# Designing a minibinder for a Riemerella anatipestifer DUF6630 family protein

The target is a DUF6630 family protein from Riemerella anatipestifer, or possibly one domain of it.

Target sequence: MHNGLTFNSDWKVDYDDLSQFISEEIQQEFTIKDKEMWQIAEKIEKESDFTMLNIDTQMDSYSLFICEKSEKERILEIARKLDFPIEAHF

Starting binder sequence: SSEENKERLKRLLLAIIQGLLANGDEKIDKKELISKLESAEDVSPDNLEAAKILISLIYDNFMKLKARKKQ

Structure prediction before any mutation:
């Protein structure tokens, strides 16, 4: 289910819902081919100006959001400094 | 302790960011989000500044995405 700007799911992801979330956020059709999250994030990066990151709450769950590729490294750098759990490969 | 204050900052930051992300349709002011960090006690200036930058980066990203979307 997505509400607002994140996609929140337990470990059993509804990939149709995730595909819809991604498509809406990047404003283009997006089809999930491989169901590994890092592969999905990599495909977003290859097909758009965006990427997908996860906030790790240390529960078997996802809290996913979309950001511009150009902002990815800056976000990860600052999160790492704070030991704040934003992940690019999850 | 220092460890407890770091964890409190991380929890506060998570709450702020998740609140922003869950309420994307609300008109939330960036300064209001950053002001929520005022409740963080005994946080190093470096960590406080980094937290403000992270909120700002995520906020600015979402405003760009919202501006692109068609309602």
């Amino acid at each position: 289910m997505h509400n607002g700007l994140t996609f929140n799911s337990d470990w059993k992801v509804d990939y149709d819902d995730l595909s819809q979330f991604i498509s809406e956020e990047i404003q283009q059709e997006f089809t999930i081919k491989d169901k590994e999250m890092w592969q999905i994030a990599e495909k977003i990066e290859k097909e758009s100006d965006f990427t997908m990151l996860n906030i790790d709450t240390q529960m078997d769950s996802y809290s996913l959001f979309i950001c511009e590729k150009s902002e990815k490294e800056r976000i990860l750098e600052i999160a790492r400094k704070l030991d704040f759990p934003i992940e690019a490969h999850f | 302790s220092s460890e407890e204050n770091k964890e409190r900052l991380k929890r506060l930051l998570l709450a702020i960011i998740q609140g922003l992300l869950a309420n994307g349709d609300e008109k939330i002011d960036k300064k209001e989000l950053i002001s929520k960090l005022e409740s963080a006690e005994d946080v190093s200036p470096d960590n406080l500044e980094a937290a403000k930058i992270l909120i700002s980066l995520i906020y600015d990203n979402f405003m760009k995405l919202k501006a692109r979307k068609k309602q």

Every structure and outcome here is a computer prediction, and none is a laboratory measurement.

## 1. Ile17→Gln and Leu65→Gln

The starting design is our first template, the binder that each candidate modifies and is compared with. Its Ile17 rests on target Phe84, and its Leu65 on target Phe50 and Ile66.

Predicted affinity decreases sharply. Gln17 still meets Phe84, but Gln65 loses Phe50 and only grazes target Glu25 and Ile66. Polar amides probably suit these hydrophobic patches poorly, though either substitution could be responsible.

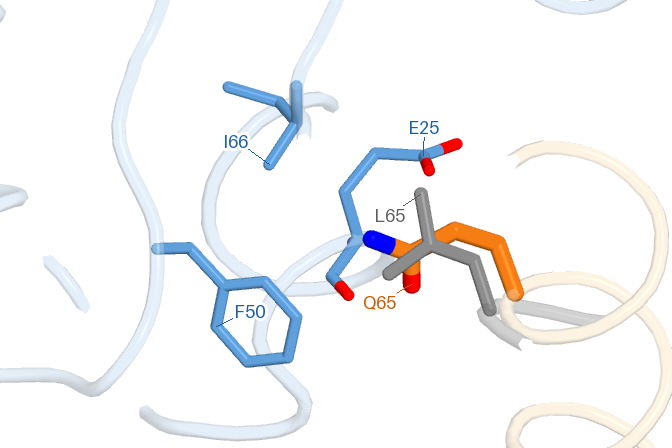
Leu65→Gln beside target Glu25, Phe50 and Ile66, with the old side chain gray, the new one orange and target residues blue. Throughout, dashed lines are the polar contacts of just the one model drawn; the text follows the consensus of the predictions, so the two can differ.

## 2. Leu9→Val and Asp46→Lys

Both original residues are peripheral: Leu9 brushes target Leu82, and Asp46 brushes target Lys81.

The candidate is a poorer predicted binder. Val9 keeps a faint contact, while Lys46 has no lasting one, perhaps because Lys81 repels it. Binder Lys10 also loses its hydrogen bond to the backbone of target Asp83, and binder Leu14 leaves Phe84, so the cost may be indirect.

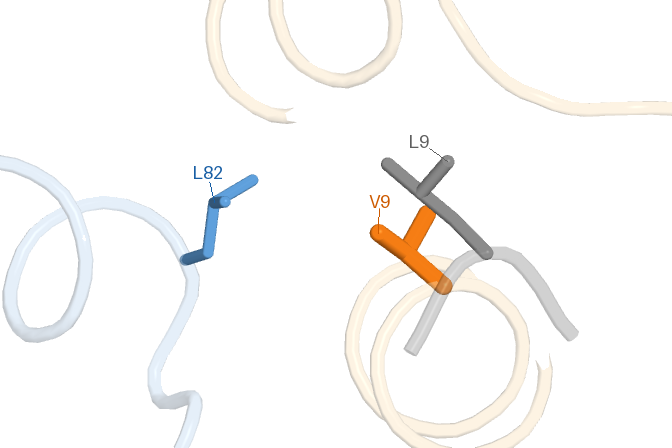
Leu9→Val near target Leu82.

## 3. Asp46→Glu and Lys69→Arg

Asp46 lies at the edge of target Lys81. Lys69 forms a salt bridge with target Glu25 and leans on Gln27.

Predicted affinity is essentially unchanged. Each substitution preserves both charge and contacts, which likely explains the tolerance.

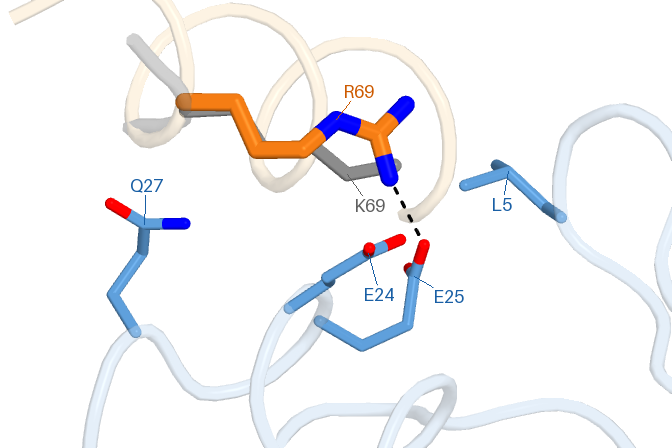
Lys69→Arg with target Leu5, Glu24, Glu25 and Gln27.

## 4. Ala22→Thr and Asn47→Leu

Ala22 has no consistent contact with the target, while Asn47 sits against target Leu82.

The modelled interface holds level. Thr22 skims the target's N-terminal loop, and Leu47 only brushes Lys81 and Leu82. A hydrophobic side chain seems to add little when it fits so loosely.

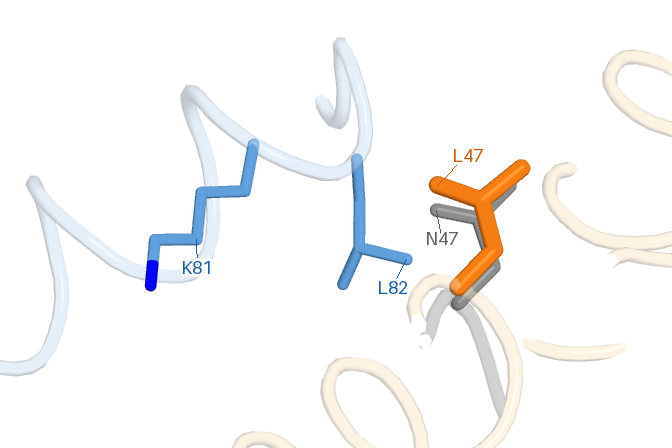
Asn47→Leu beside target Lys81 and Leu82.

## 5. Ala22→Thr and Leu57→Asp

This candidate pairs the substitution at the non-contacting Ala22 with one at Leu57, which lies against Arg74 and Ile75 on a target helix.

It is expected to be a weaker binder. Thr22 makes a backbone hydrogen bond to target Asn3, and Asp57 forms a salt bridge with Arg74 but gives up the packing. Since Thr22 was tolerated in candidate 4, the short, charged aspartate is the likelier cause.

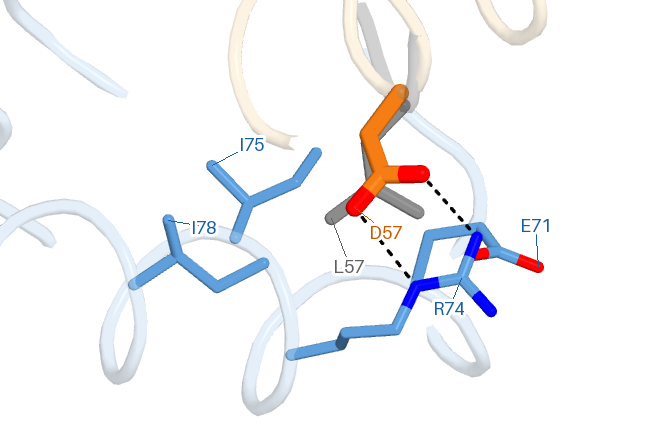
Leu57→Asp among target Glu71, Arg74, Ile75 and Ile78.

## 6. Leu57→Val and Phe62→Val

Two side chains shrink: Leu57, which covers target Arg74 and Ile75, and Phe62, which touches target Leu5 and Phe65.

Predicted binding stays about the same. Val57 keeps its partners, and Val62 retains Leu5. Binder Leu21 now reaches Phe65, possibly making up for the missing ring.

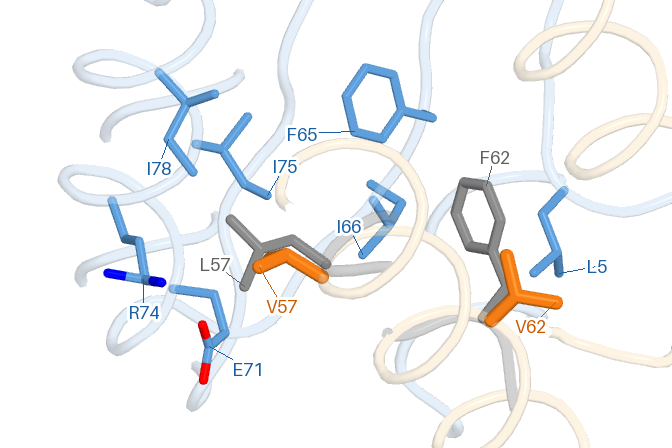
Leu57→Val and Phe62→Val with target Leu5, Phe65, Arg74 and Ile75.

## 7. Leu14→Ala and Ile53→Glu

In the template, Leu14 contacts target Phe84 and Ile53 contacts target Ile78.

The candidate is a comparable predicted binder. Even Ala14 reaches Phe84, and Glu53 stays against Ile78 while adding a salt bridge to target Arg74. Gains and losses may cancel.

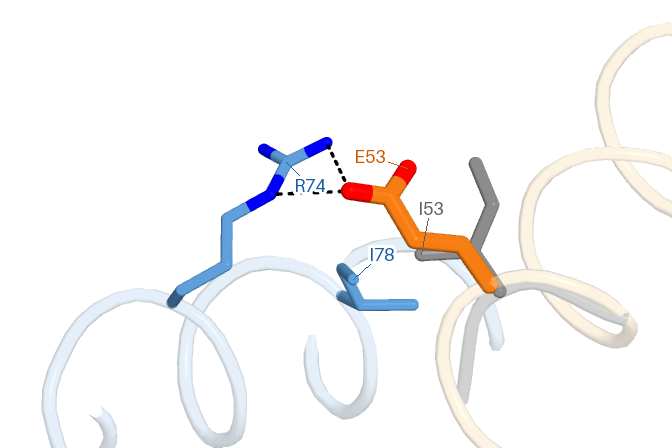
Ile53→Glu beside target Arg74 and Ile78.

## 8. Leu13→Lys and Asn61→Phe

Leu13 is part of the binder's hydrophobic cluster around target Phe84. Asn61 hydrogen-bonds to the backbone of target Ile66 and Glu68 and sits against Cys67.

The modelled interface deteriorates severely, and the binder can no longer be placed with confidence. That leaves no contacts to interpret. A charge in the cluster or a bulky ring against the target's strand could each be disruptive.

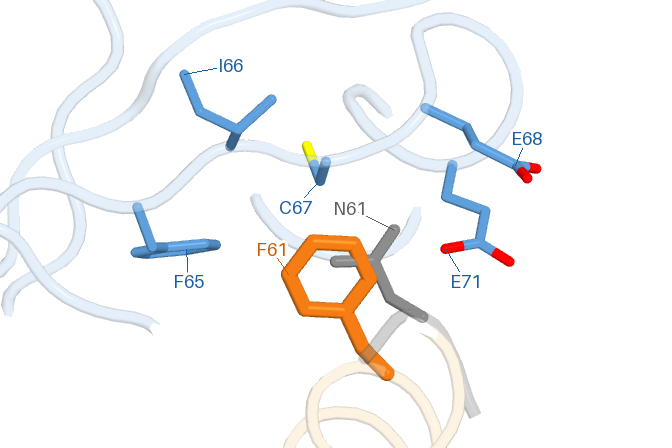
Asn61→Phe with target Phe65, Ile66, Cys67, Glu68 and Glu71.

## 9. Ala40→Ile and Leu57→Val

Ala40 sits in a binder loop with no regular target contact, whereas Leu57 meets target Arg74 and Ile75.

There is no appreciable change in predicted affinity. Ile40 stays off the interface and Val57 preserves the packing, again suggesting that a smaller hydrophobic residue suffices there.

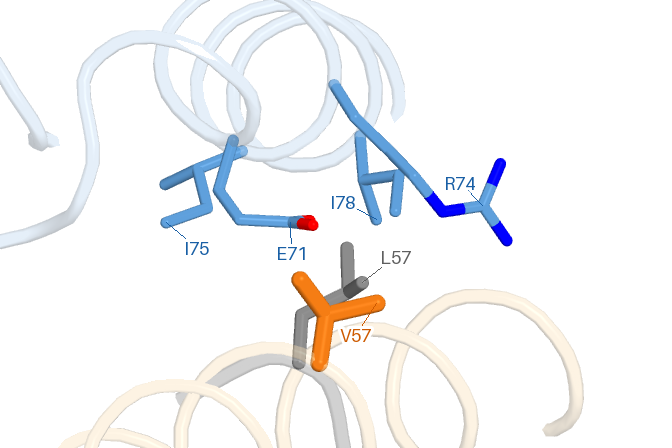
Leu57→Val against target Glu71, Arg74, Ile75 and Ile78.

## 10. Leu54→Tyr and Phe62→Val

Leu54 nestles among target Ile78, Leu82 and Phe84. Phe62 rests on target Leu5 and Phe65.

Predicted affinity decreases. Tyr54 loses Leu82 but reaches target Ile75, Ala79 and Ile86, and hydrogen-bonds to the Ile75 backbone. Val62 keeps only Leu5, as it did without penalty in candidate 6. Suspicion therefore falls on the tyrosine, which may crowd the pocket despite its added contacts.

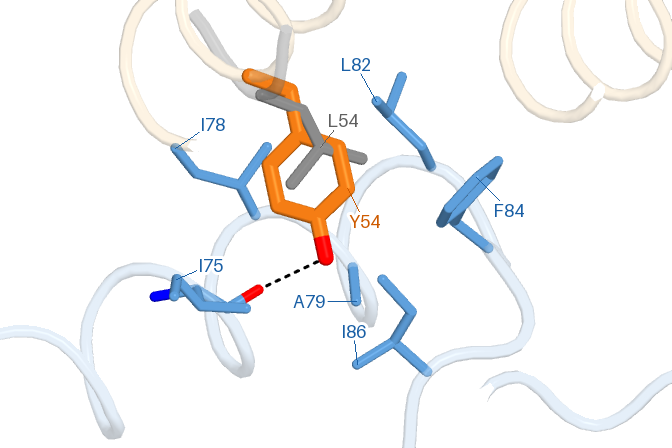
Leu54→Tyr among target Ile75, Ile78, Ala79, Leu82, Phe84 and Ile86.

## 11. Leu57→Arg and Phe62→Leu

The same template offers Leu57 against target Arg74 and Ile75, and Phe62 against target Leu5 and Phe65.

This candidate is expected to bind about equally well. Leu62 holds on to Leu5. Arg57 forms a salt bridge with target Glu71 and lies along Arg74 despite their like charges. Its long carbon chain may preserve packing that aspartate could not.

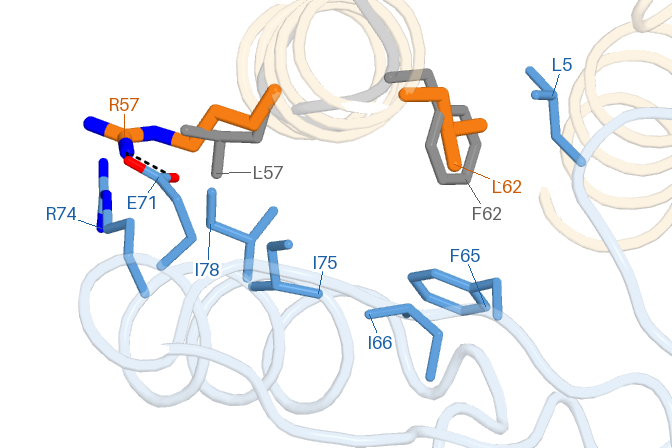
Leu57→Arg and Phe62→Leu with target Leu5, Phe65, Glu71 and Arg74.

## 12. Leu14→Met and Gln18→Leu

These positions are a turn apart on the binder's first helix. Leu14 touches target Phe84, and Gln18 just grazes target Thr57.

The modelled interface improves, and this candidate becomes the template. Met14 keeps Phe84 and extends to target Ile55 and Pro85, while Leu18 also settles on Ile55. Together they appear to widen the hydrophobic patch, though their contributions cannot be separated.

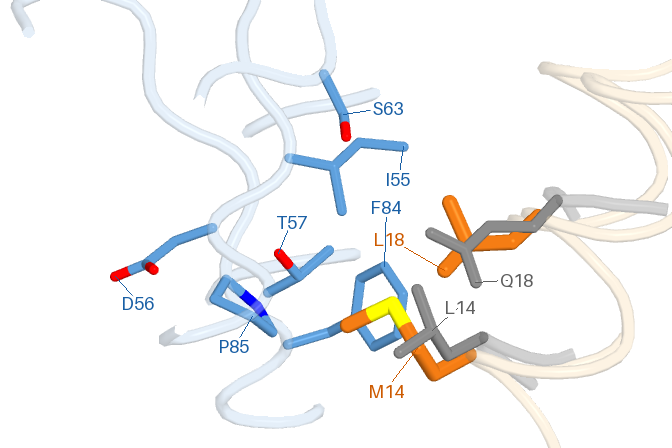
Leu14→Met and Gln18→Leu near target Ile55, Thr57, Phe84 and Pro85.

## 13. Lys10→Phe and Asn61→Lys

In the new template, Lys10 holds target Asp83 through a salt bridge and a hydrogen bond to its backbone. Asn61 bonds to the backbone of target Ile66 and Glu68, next to Cys67.

The result is a much poorer predicted binder. Phe10 moves onto target Phe84 and Pro85, Lys61 keeps only Cys67, and binder Leu65 slips off target Phe50. Losing the Asp83 interactions may be costly, as may fitting a long, charged residue at 61.

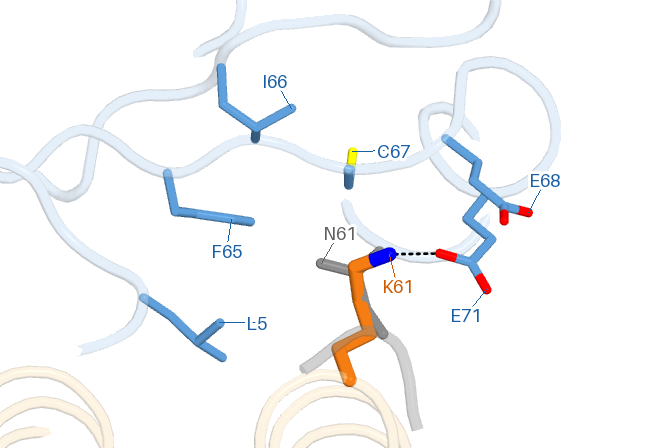
Asn61→Lys with target Ile66, Cys67, Glu68 and Glu71.

## 14. Leu21→Ile and Asn23→Ala

Leu21 lies against Leu5 and Thr6 in the target's N-terminal loop, and Asn23 lightly touches target Asn3.

Predicted affinity holds steady. Ile21 keeps only Thr6, Ala23 has no stable contact, and binder Leu18 leaves target Ile55. The contacts do not explain why these losses cost so little.

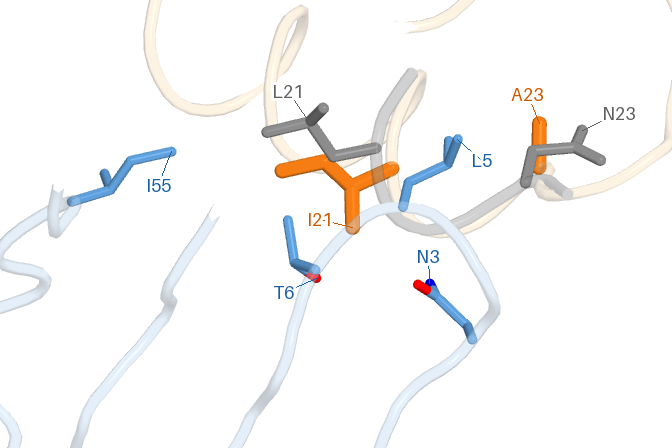
Leu21→Ile and Asn23→Ala near target Asn3, Leu5, Thr6 and Ile55.

## 15. Asn61→Val and Leu65→Met

Asn61 supplies hydrogen bonds to the target backbone around Cys67. One turn along, Leu65 covers target Phe50 and Ile66.

The candidate is expected to be a stronger binder and takes over as the template. Val61 gives up the hydrogen bonds but stays on Cys67. Met65 keeps leucine's partners and adds target Leu5 and Glu25. Binder Leu57 also gains target Ile78, and binder Ile58 gains Phe65 and Ile75. A compact residue beside a flexible hydrophobic one may let this helix seat more snugly, but neither was tested alone.

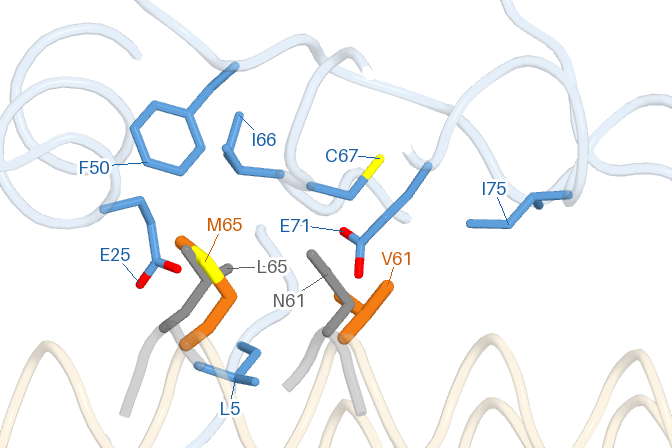
Leu65→Met and Asn61→Val with target Leu5, Glu25, Phe50, Ile66 and Cys67.

## 16. Glu4→Ala and Ala50→Thr

Glu4 makes no sustained target contact, and Ala50 now touches target Leu82.

The modelled interface is no better or worse. Ala4 remains uninvolved. Thr50 adds target Lys81, but binder Leu54 loses Leu82, which looks like an even trade.

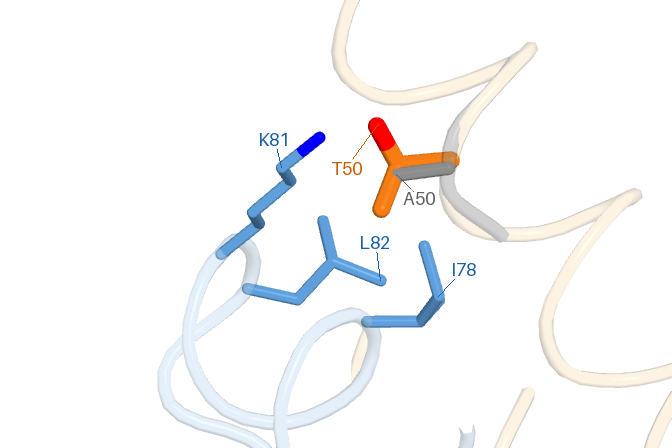
Ala50→Thr beside target Ile78, Lys81 and Leu82.

## 17. Asp42→Gly and Ala50→Thr

Here the substitution at Ala50, next to target Leu82, comes with one at Asp42, a loop residue outside the interface.

Predicted affinity again barely moves. Gly42 finds no steady partner, and the same exchange recurs: Thr50 reaches target Lys81 as binder Leu54 releases Leu82.

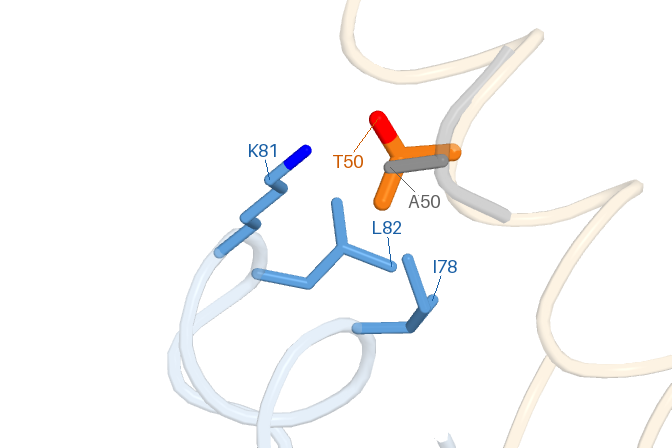
Ala50→Thr with target Ile78, Lys81 and Leu82.

## 18. Ala50→Thr and Lys66→His

Ala50 faces target Leu82. Lys66 hydrogen-bonds to the backbone of target Asn3 and lies against Leu5.

This is a similar predicted binder. Thr50 behaves as before, with binder Leu54 swapping target Leu82 for Ala79. His66 drops the hydrogen bond and only skims Leu5, suggesting that the lysine's contacts are dispensable.

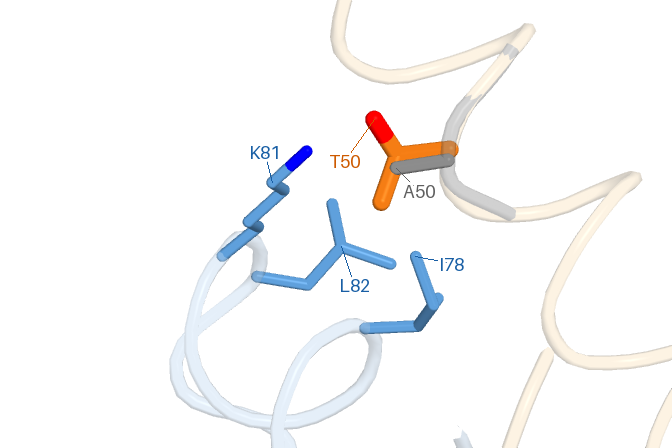
Ala50→Thr near target Ile78, Lys81 and Leu82.

## 19. Asp25→Ser and Ile53→Glu

Asp25 is a loop residue without a persistent target contact, while Ile53 rests on target Ile78.

Predicted affinity decreases. Ser25 stays off the interface, and Glu53 keeps Ile78 while forming a salt bridge with target Arg74. Those same contacts carried no net penalty in candidate 7, so they do not explain the decline. The different template or a change in the binder's loop could matter.

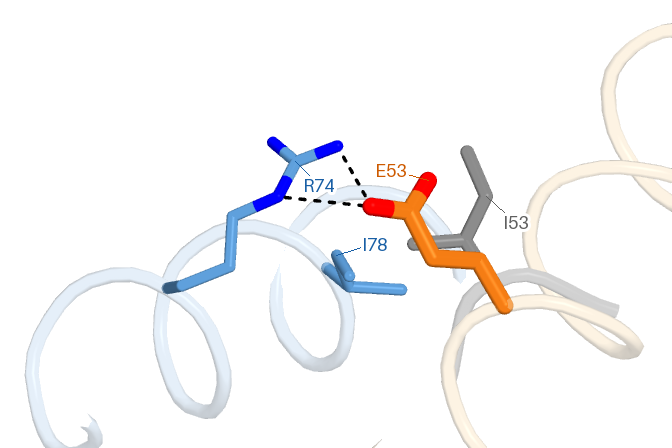
Ile53→Glu with target Arg74 and Ile78.

## The final design

Candidate 15 is the best design overall, carrying Leu14→Met, Gln18→Leu, Asn61→Val and Leu65→Met. It is a better predicted binder than the starting design, and its interface is modelled with confidence.

Final binder sequence: SSEENKERLKRLLMAIILGLLANGDEKIDKKELISKLESAEDVSPDNLEAAKILISLIYDVFMKMKARKKQ

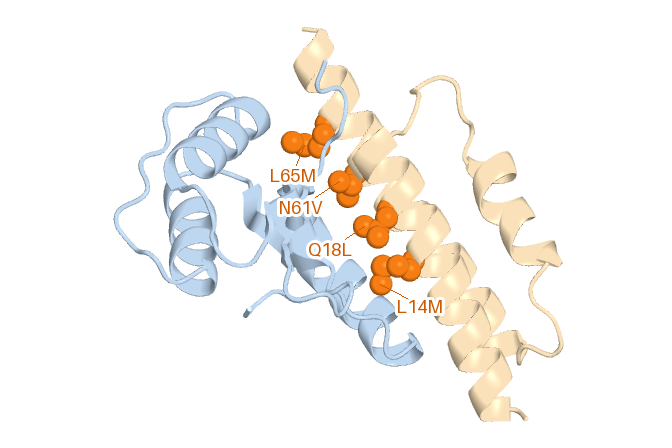
The whole final complex, with the target pale blue, the binder pale orange and side chains that differ from the start as orange spheres.

## What this target wants

The predictions favor broad hydrophobic packing from the binder's first and third helices. On the first, Leu13, Met14 and Ile17 gather around target Phe84, while Met14 and Leu18 cover target Ile55. On the third, binder positions 53, 54, 57 and 58 carry aliphatic side chains along the target's Arg74 to Leu82 helix. Leucine appears to fit 54 better than tyrosine. Position 57 accepts leucine, valine or arginine, and 62 tolerates valine or leucine in place of phenylalanine.

Farther along, the favored pair is a compact Val61 against target Cys67 and a flexible Met65 spanning target Leu5, Phe50 and Ile66. Charged binder residues border this surface: Lys10 pairs with target Asp83, Lys64 with Glu68 and Glu71, and Lys69 with Glu25. Arginine also served at 69.

Because substitutions came in pairs, the warnings are inferences. The predictions argue against polar or charged residues at 13, 17 and 65, phenylalanine or lysine at 61, aspartate at 57, and losing the hold of Lys10 on target Asp83. They also give little reason to trade good packing for a new salt bridge or hydrogen bond.